The target was 40S ribosomal protein S27A from Pentapetalae, or possibly a single domain of it. Its binding site combined helices and loops, with aromatic and aliphatic side chains alongside polar and charged ones.

Target sequence: MHKYDEALQEGMCCVVNGIFVKTSSGKTIALEVKCSDTIGNVKAMIQNKEGISPDEQVVIFNKMVPEDIDTLTYFYIKNESTLTLITKSKGDANICPDL

Starting minibinder, 82 residues: SERKVIERVVEMLENAKKGGIEEAEREWDKEMDAVKNMSISAMDELLERLLSIKPSSEKFMDFLMMTLAAINYWIRRKKRAQ

This is the structural model for those sequences.
């Protein structure tokens, strides 16, 4: 929608250089990121640190589940924001992405 | 009703603008749960109402933008389900 894009543009002075990812095990991962990074980029970074395939990752922010193509700034993910990582195991196919 | 949800969320943001951000943050999850179940037209109306609120502080700006992002997300989700 055109209106939200305009609000982002007015509020965008993006200073995102670090975010946190909290895993289901309670571990907190620090990631170095930039405004143009996508959720897909974040999942690849998590793969590099934790060995979890991006296809098994569900990234949640503020009860939202952004898509891999969404940028961090589109969801107003700011510096030092904390994302939640839920891992889809083959036995947990009933995990709700709407969480 | 959808009208009641819209008015509650607008009131929540106006109260946060006046300095009640902590109270608004405590109500945020409940109100967003109600918003996500509204029709697309009701969510669009809410989005328009909130966009007219002028930010009063950086903290309020963050709260407003987070609320707008959530509404936009639920609109996108509901459009894709149709």
């Amino acid at each position: 929608m055109h209106k939200y894009d305009e609000a982002l543009q007015e509020g965008m002075c993006c200073v995102v250089n670090g975010i946190f990812v909290k895993t289901s095990s309670g571990k907190t991962i620090a990631l170095e990121v930039k405004c143009s990074d996508t959720i897909g980029n974040v999942k690849a970074m998590i793969q590099n640190k934790e060995g979890i395939s991006p296809d098994e990752q569900v990234v949640i922010f503020n009860k939202m589940v952004p898509e891999d193509i969404d940028t961090l700034t589109y969801f107003y993910i700011k510096n030092e924001s904390t994302l939640t990582l839920i891992t889809k195991s083959k036995g947990d196919a009933n995990i709700c992405p709407d969480l | 009703s959808e009208r009641k949800v819209i008015e509650r969320v607008v009131e929540m943001l106006e109260n946060a603008k006046k300095g009640g951000i902590e109270e608004a943050e405590r109500e945020w999850d409940k109100e967003m749960d109600a918003v996500k179940n509204m029709s697309i037209s009701a969510m669009d109306e809410l989005l328009e109402r909130l966009l007219s609120i002028k930010p009063s502080s950086e903290k309020f700006m963050d709260f407003l933008m987070m609320t707008l992002a959530a509404i936009n997300y639920w609109i996108r989700r509901k459009k894709r389900a149709q």

The site's helices contributed K3, Y4, A7, L8, G11, Y74 and F75, and its loops contributed M1, F61, N62, M64, V65, E67, D70, Y76, K78, C96 and L99. The starting binder faced them mainly through helix 4. Each candidate was made by mutating the current lead, the best binder up to that point. All structures and binding outcomes described here came from computational prediction, and none was measured.

The first candidate, D62->E in helix 4, was predicted to be deleterious. The aspartate had rested against target Y76 and K78, with a hydrogen bond to the tyrosine and a salt bridge to the lysine. Glutamate kept the packing and the salt bridge but lost the hydrogen bond, suggesting that its extra methylene misplaced the carboxylate.

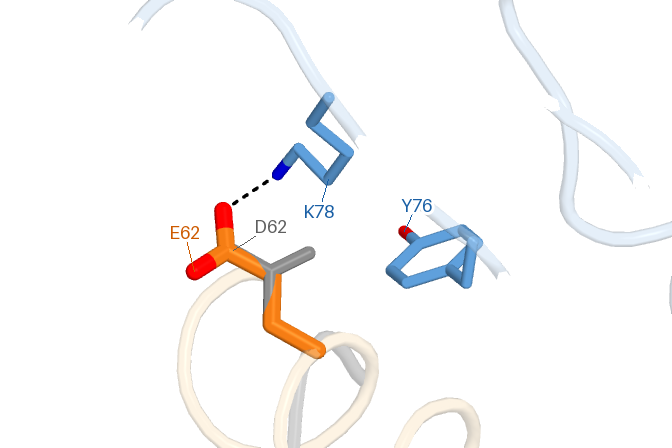
D62->E beside target Y76 and K78, with the old side chain in gray, the new one in orange and target residues in blue. Only one of the repeated predictions is pictured each time, with dashes for its possible hydrogen bonds; a bond that most other predictions lack is treated as absent in the text.

Y73->F, further along helix 4, was also predicted to be deleterious. Both rings lay against target M64, V65 and F75, but phenylalanine lacked the hydroxyl that had hydrogen-bonded to the V65 backbone. With the packing preserved, that missing bond was the likely cost.

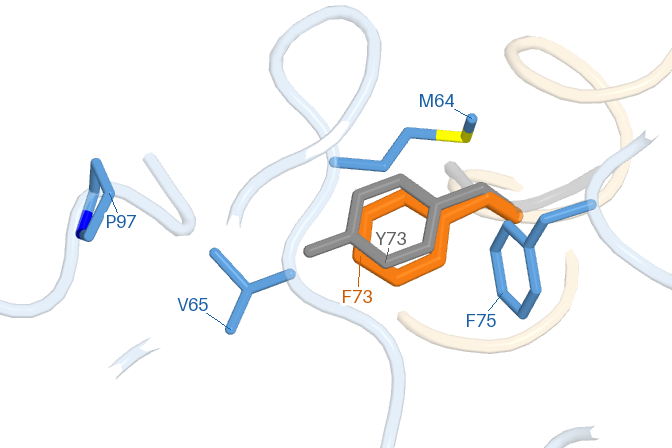
Y73->F among target M64, V65, F75 and P97.

For D62->P, the prediction was deleterious. Proline only grazed target Y76 and K78, giving up the hydrogen bond and the salt bridge. Binder W28, M66 and R77 also lost their respective contacts with target N62, Y76 and D98, so the rigid ring may have shifted the helix as well as removing the charge.

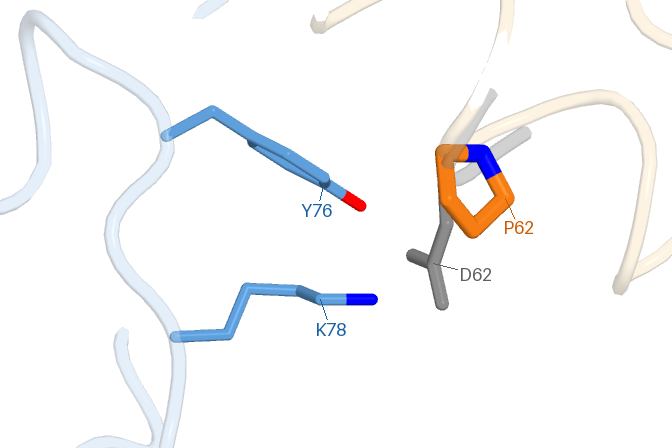
D62->P with target Y76 and K78.

The helix 4 mutation L68->I was predicted to be deleterious. Leucine and isoleucine both leaned on target Y4, so the contacts did not explain the difference.

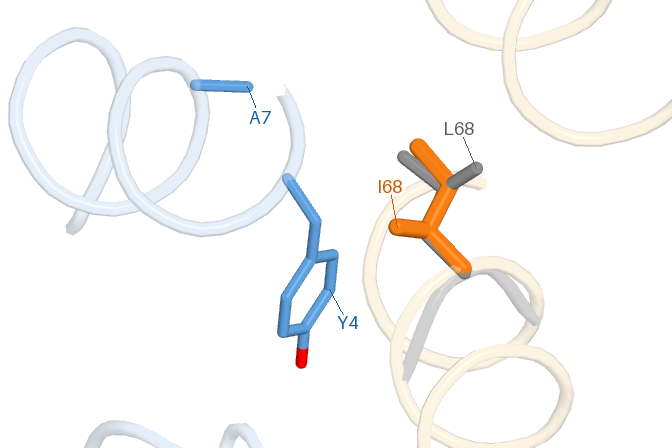
L68->I near target Y4 and A7.

A candidate pairing D33->Y in helix 2 with R76->H in helix 4 was predicted to be neutral, and the starting design remained the current lead. Binder position 33 had no stable contact with the target before or after. At position 76, a salt bridge to target D70 gave way to a faint contact with target Y74. Histidine may have been tolerated, or the tyrosine may have offset a loss; the pair could not distinguish these possibilities.

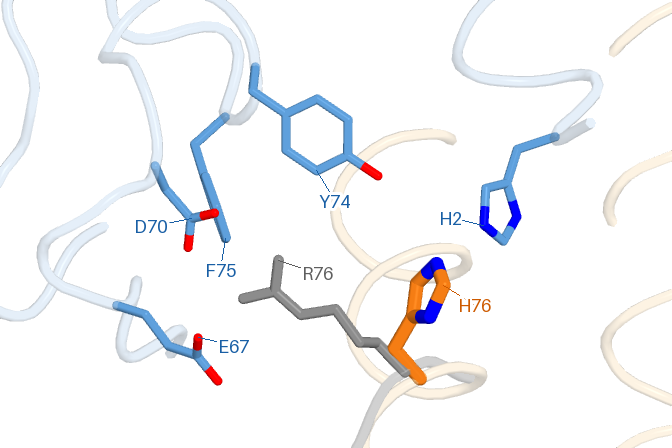
R76->H with target E67, D70, Y74 and F75.

Together, M66->F and A69->V in helix 4 were predicted to be beneficial, and this candidate became the current lead. Phenylalanine kept the methionine's contacts with target F61 and Y76, although both this position and binder W28 parted from target N62. Where alanine had met only target Y4, valine also reached M64 and F75. An aromatic ring among aromatic neighbors and a fuller hydrophobic fit were both plausible gains, but neither mutation was tried alone.

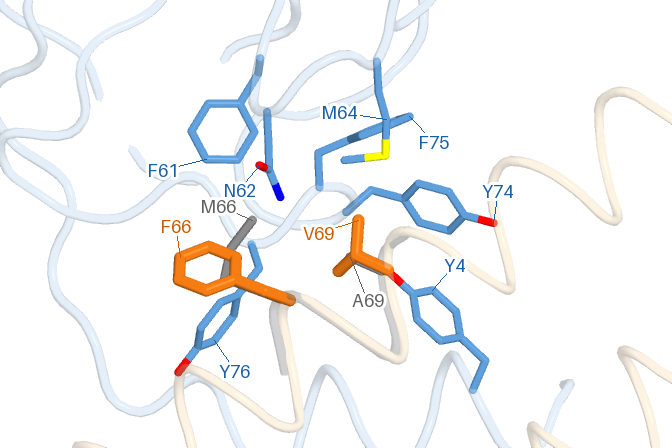
M66->F and A69->V against target Y4, F61, N62, M64, F75 and Y76.

A70->R, also in helix 4, was predicted to be beneficial and was carried forward with F66 and V69. Alanine had scarcely reached target M64, whereas arginine hydrogen-bonded to the backbone and side chain of target N62. Elsewhere, binder L51 gained contact with target Y4, and binder D29 lost a salt bridge to target K63. The long side chain probably helped by bringing hydrogen-bond donors within reach of the loop.

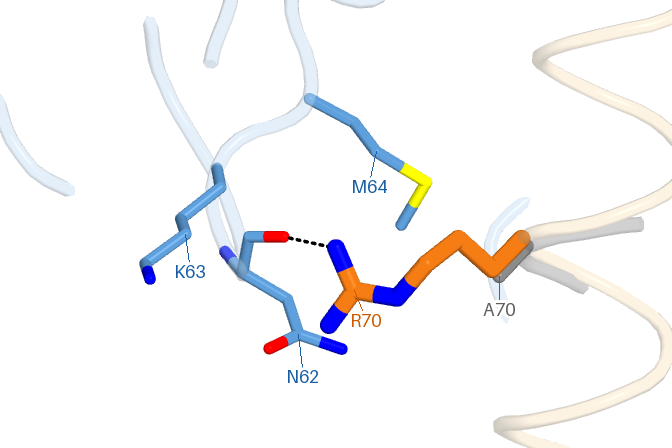
A70->R beside target N62, K63 and M64.

Combining M65->E and R77->I in helix 4 was predicted to be strongly deleterious. The methionine had nestled against target L8 and Y76, while the arginine had only brushed target C96 and D98. No reliable bound arrangement emerged, so the new contacts were unknown. Placing a carboxylate against a hydrophobic surface was a plausible cause, though the effects of the mutations could not be separated.

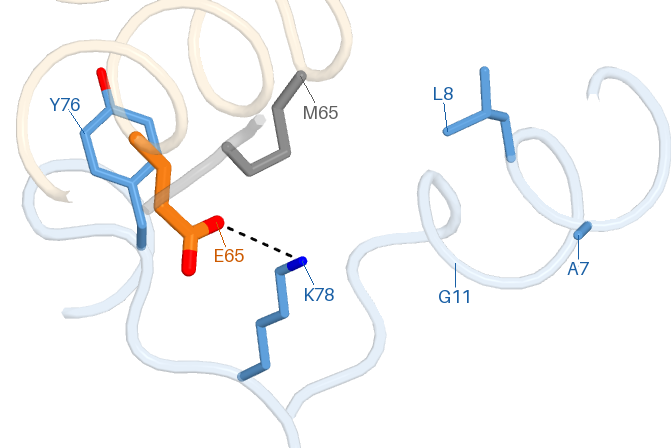
M65->E with target A7, L8, G11, Y76 and K78.

R76->I was predicted to be strongly deleterious. The salt bridge to target D70 disappeared, and isoleucine made only marginal contact with target Y74. The histidine candidate had lost the same bridge without a net penalty, so isoleucine's branched, nonpolar side chain may itself have suited this acidic region poorly.

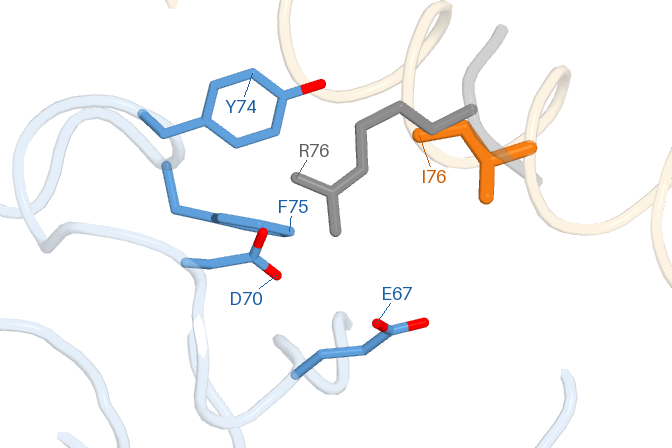
R76->I near target E67, D70, Y74 and F75.

The prediction for L64->K in helix 4 was neutral, and the mutation was not kept. Neither side chain engaged the target consistently, which probably explained why the new charge was tolerated. Binder L51 merely traded target Y4 for A7.

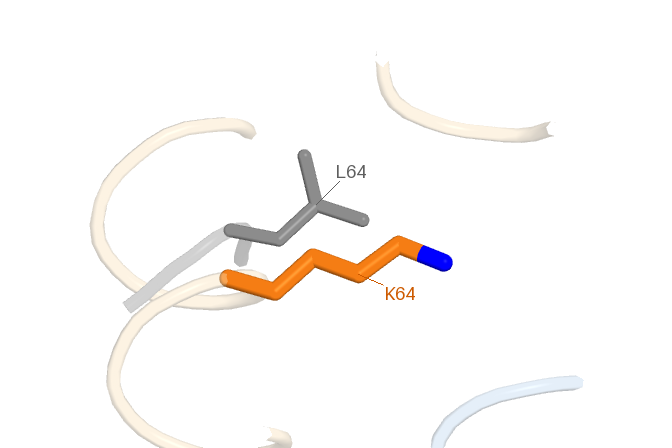
L64->K, with no target residue close enough to be drawn.

The candidate carrying R76->N was predicted to be deleterious. Like histidine and isoleucine, asparagine lost the salt bridge to target D70 and hardly met target Y74. Its penalty was smaller than isoleucine's, hinting that a polar replacement was easier to accommodate, but the contacts alone did not account for these differing outcomes.

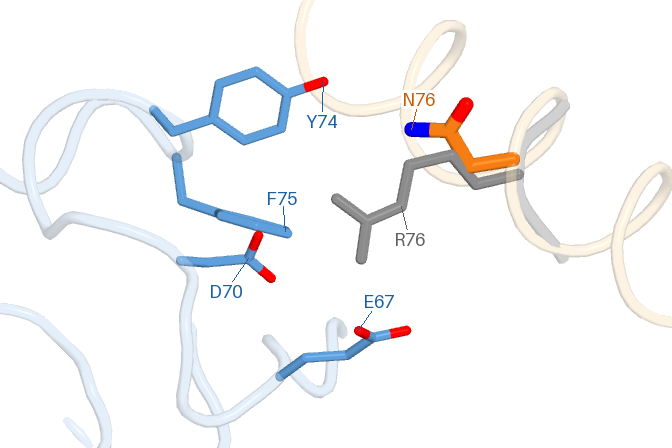
R76->N alongside target E67, D70, Y74 and F75.

R76->Y with R80->Y, both toward the end of helix 4, was predicted to be strongly deleterious. The arginines had formed salt bridges with target D70 and E67, respectively. The new binder Y76 lay against target E67 and hydrogen-bonded to it, while binder Y80 found no lasting partner. Those new contacts apparently could not replace charge pairing with the acidic loop.

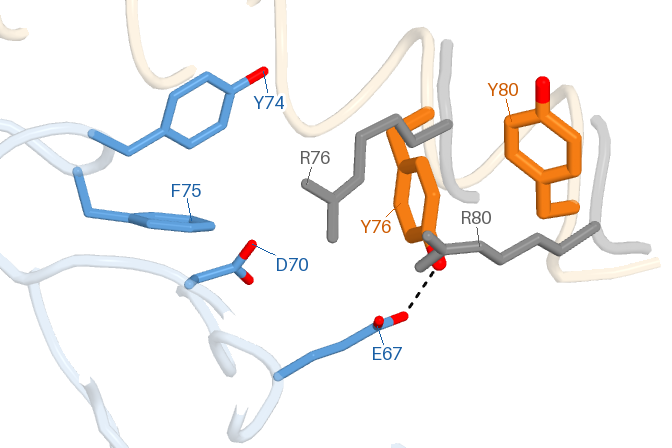
R76->Y and R80->Y with target E67, D70, Y74 and F75.

In helix 3, D44->E was predicted to be beneficial, and it joined the current lead. Neither residue made a persistent contact with the target. Binder V69 gained packing against target L8, while binder R70 lost its bond to the side chain of target N62 but kept the one to its backbone. Glutamate's greater preference for helices might have helped indirectly, but the contacts gave no clear explanation.

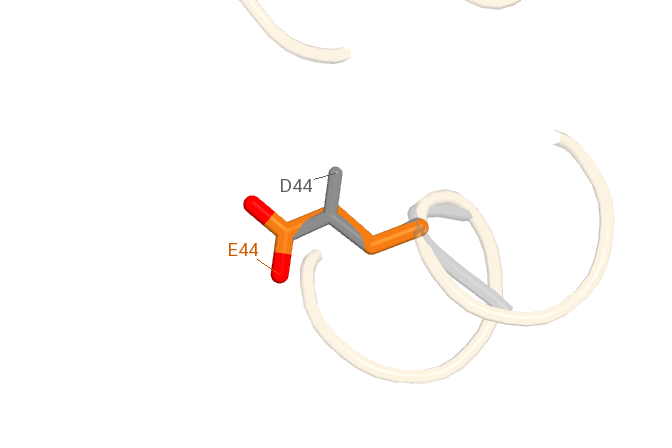
D44->E, with no target residue near enough to appear.

D62->V was predicted to be strongly deleterious. Valine could make neither the hydrogen bond to target Y76 nor the salt bridge to target K78, and it only skimmed those residues. Binder V69 also lost target L8, and a new salt bridge from binder K36 to target D98 evidently did not compensate. Alongside the glutamate and proline results, this suggested that both the charge and the short reach of aspartate mattered.

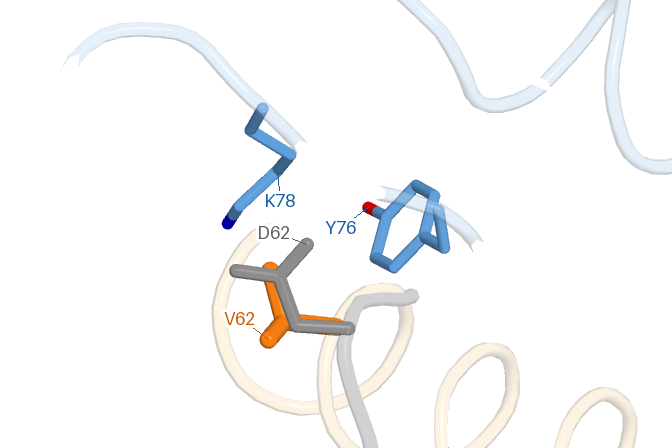
D62->V next to target Y76 and K78.

For R80->F, the predicted effect was deleterious. Phenylalanine gave up the salt bridge to target E67 and made no stable contact in its place, although binder R70 gained packing and a side-chain hydrogen bond with target N62. This single mutation supported a role for the charge at binder position 80 even with R76 intact.

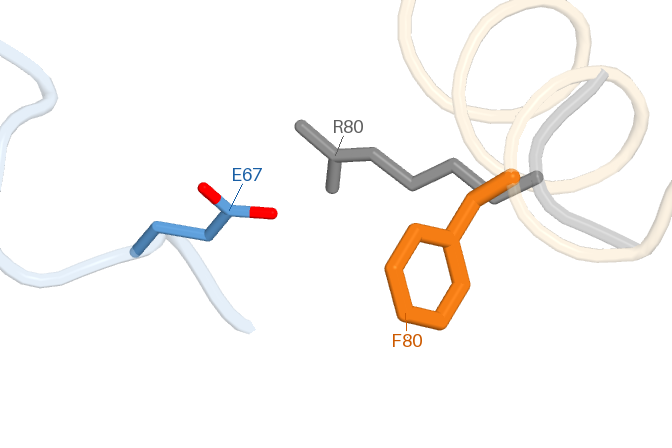
R80->F with target E67.

A candidate with D62->L and Y73->H was predicted to be strongly deleterious. In the current lead, the aspartate bonded to target Y76 and K78, while the tyrosine sat against target M64, F75 and L99 and hydrogen-bonded to the V65 backbone. The mutant could not be placed on the target with confidence. Both positions had already been sensitive to single mutations, so either or both could have been responsible.

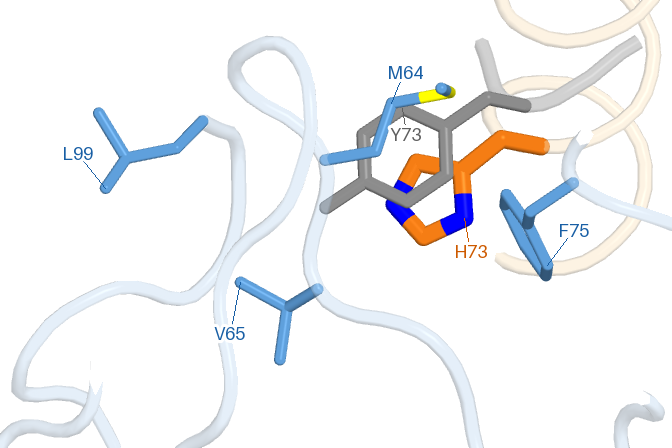
Y73->H among target M64, V65, F75 and L99.

The helix 4 pair V69->L and N72->I was predicted to be strongly deleterious. Leucine kept target M64 and F75 but exchanged L8 for Y76. Isoleucine met target L8, abandoning the asparagine's packing against target Y4 and its hydrogen bond to Y74. Other contacts shifted too: binder L47, M65 and F66 gained target Y4, M12 and N62, respectively, while binder L51 lost target K3 and binder M65 lost target A7. Added bulk and the missing hydrogen bond may have seated the helix less favorably.

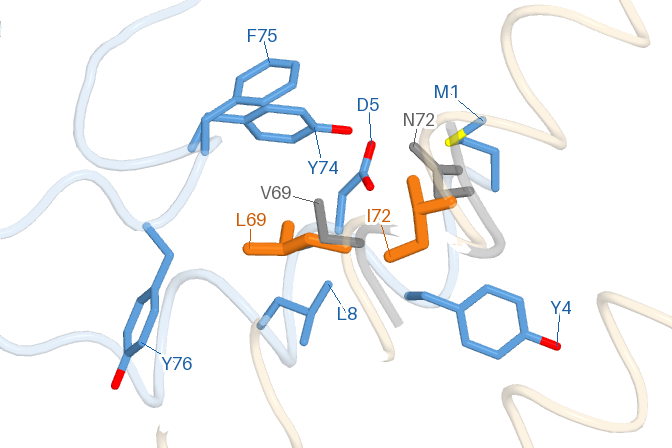
V69->L and N72->I with target Y4, L8, Y74, F75 and Y76.

When R70->K was combined with Y73->E, the prediction was strongly deleterious. The arginine had hydrogen-bonded to the backbone of target N62, and the tyrosine to that of V65. No trustworthy complex was obtained for the mutant. Replacing a ring that lay against target M64, F75 and L99 with a carboxylate seemed the harsher change, but the lysine's share remained unknown.

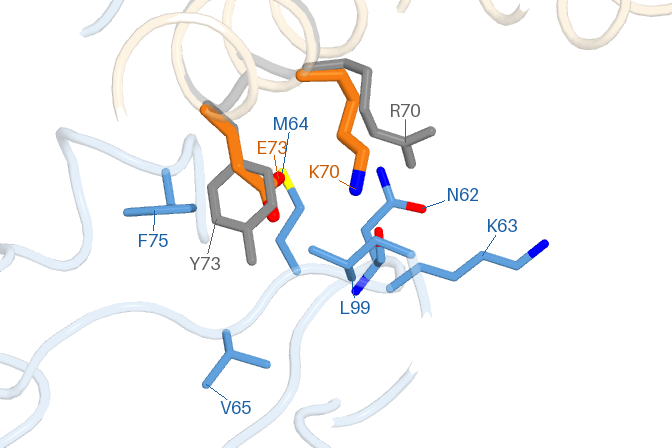
R70->K and Y73->E laid onto the earlier design's pose, with target N62, K63, M64, V65, F75 and L99.

L51->D in helix 3 with F66->P in helix 4 was predicted to be strongly deleterious. Aspartate retained little of the leucine's contact with target K3 and Y4, and proline kept target Y76 but lost F61. Binder E48 lost its salt bridge to target K3, and binder D62 its packing against target Y76, although binder R70 gained contacts with target N62 and M64. Reduced hydrophobic coverage and a proline inside a helix were both likely liabilities.

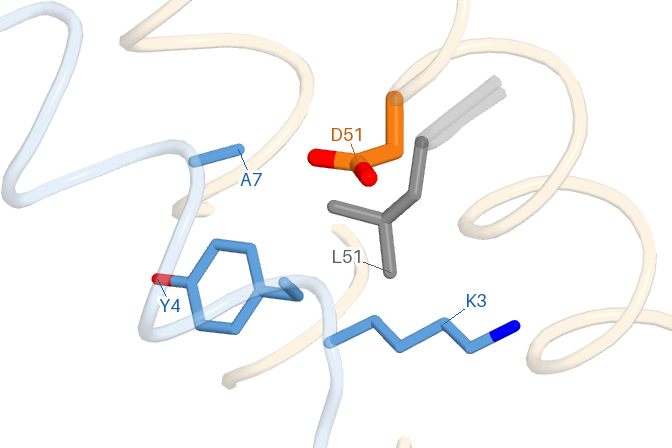
L51->D beside target K3, Y4 and A7.

The best design overall carried D44->E, M66->F, A69->V and A70->R, which together were predicted to be strongly beneficial relative to the start. Its interface was modelled with confidence.

Final sequence: SERKVIERVVEMLENAKKGGIEEAEREWDKEMDAVKNMSISAMEELLERLLSIKPSSEKFMDFLMFTLVRINYWIRRKKRAQ

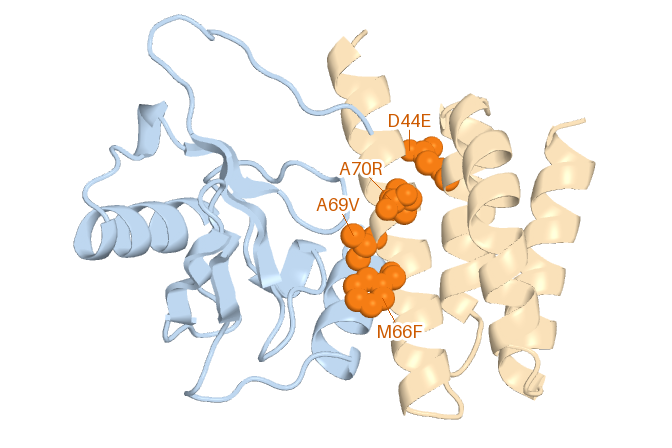
The whole final complex, with the target in pale blue, the binder in pale orange and the side chains that differ from the start as orange spheres.

For this target, the predictions favored a binder helix with a hydrophobic center and well-placed polar groups. At the center, binder M65 covered target A7, L8 and Y76, the aromatic F66 met target F61 and Y76, and the compact V69 fitted against target L8, M64 and F75. From helix 3, binder L51 added packing against target K3 and Y4, and binder E48 paired with that lysine.

Around this center, the predictions favored aspartate at binder position 62 for target Y76 and K78, and tyrosine at 73 for both packing and a hydrogen bond to the target V65 backbone. They also favored arginine at 70 to reach target N62, and arginines at 76 and 80 for target D70 and E67. Asparagine at 72 supplied a hydrogen bond to target Y74, while glutamate at 44 helped without a steady contact of its own.

The predictions argued against hydrophobic replacements at binder positions 62, 76 and 80, and even against the conservative D62->E, L68->I and Y73->F. On the less specific evidence of paired mutations, they also discouraged acidic residues at 51, 65 and 73, proline at 66, and larger hydrophobic residues at 69 and 72 together.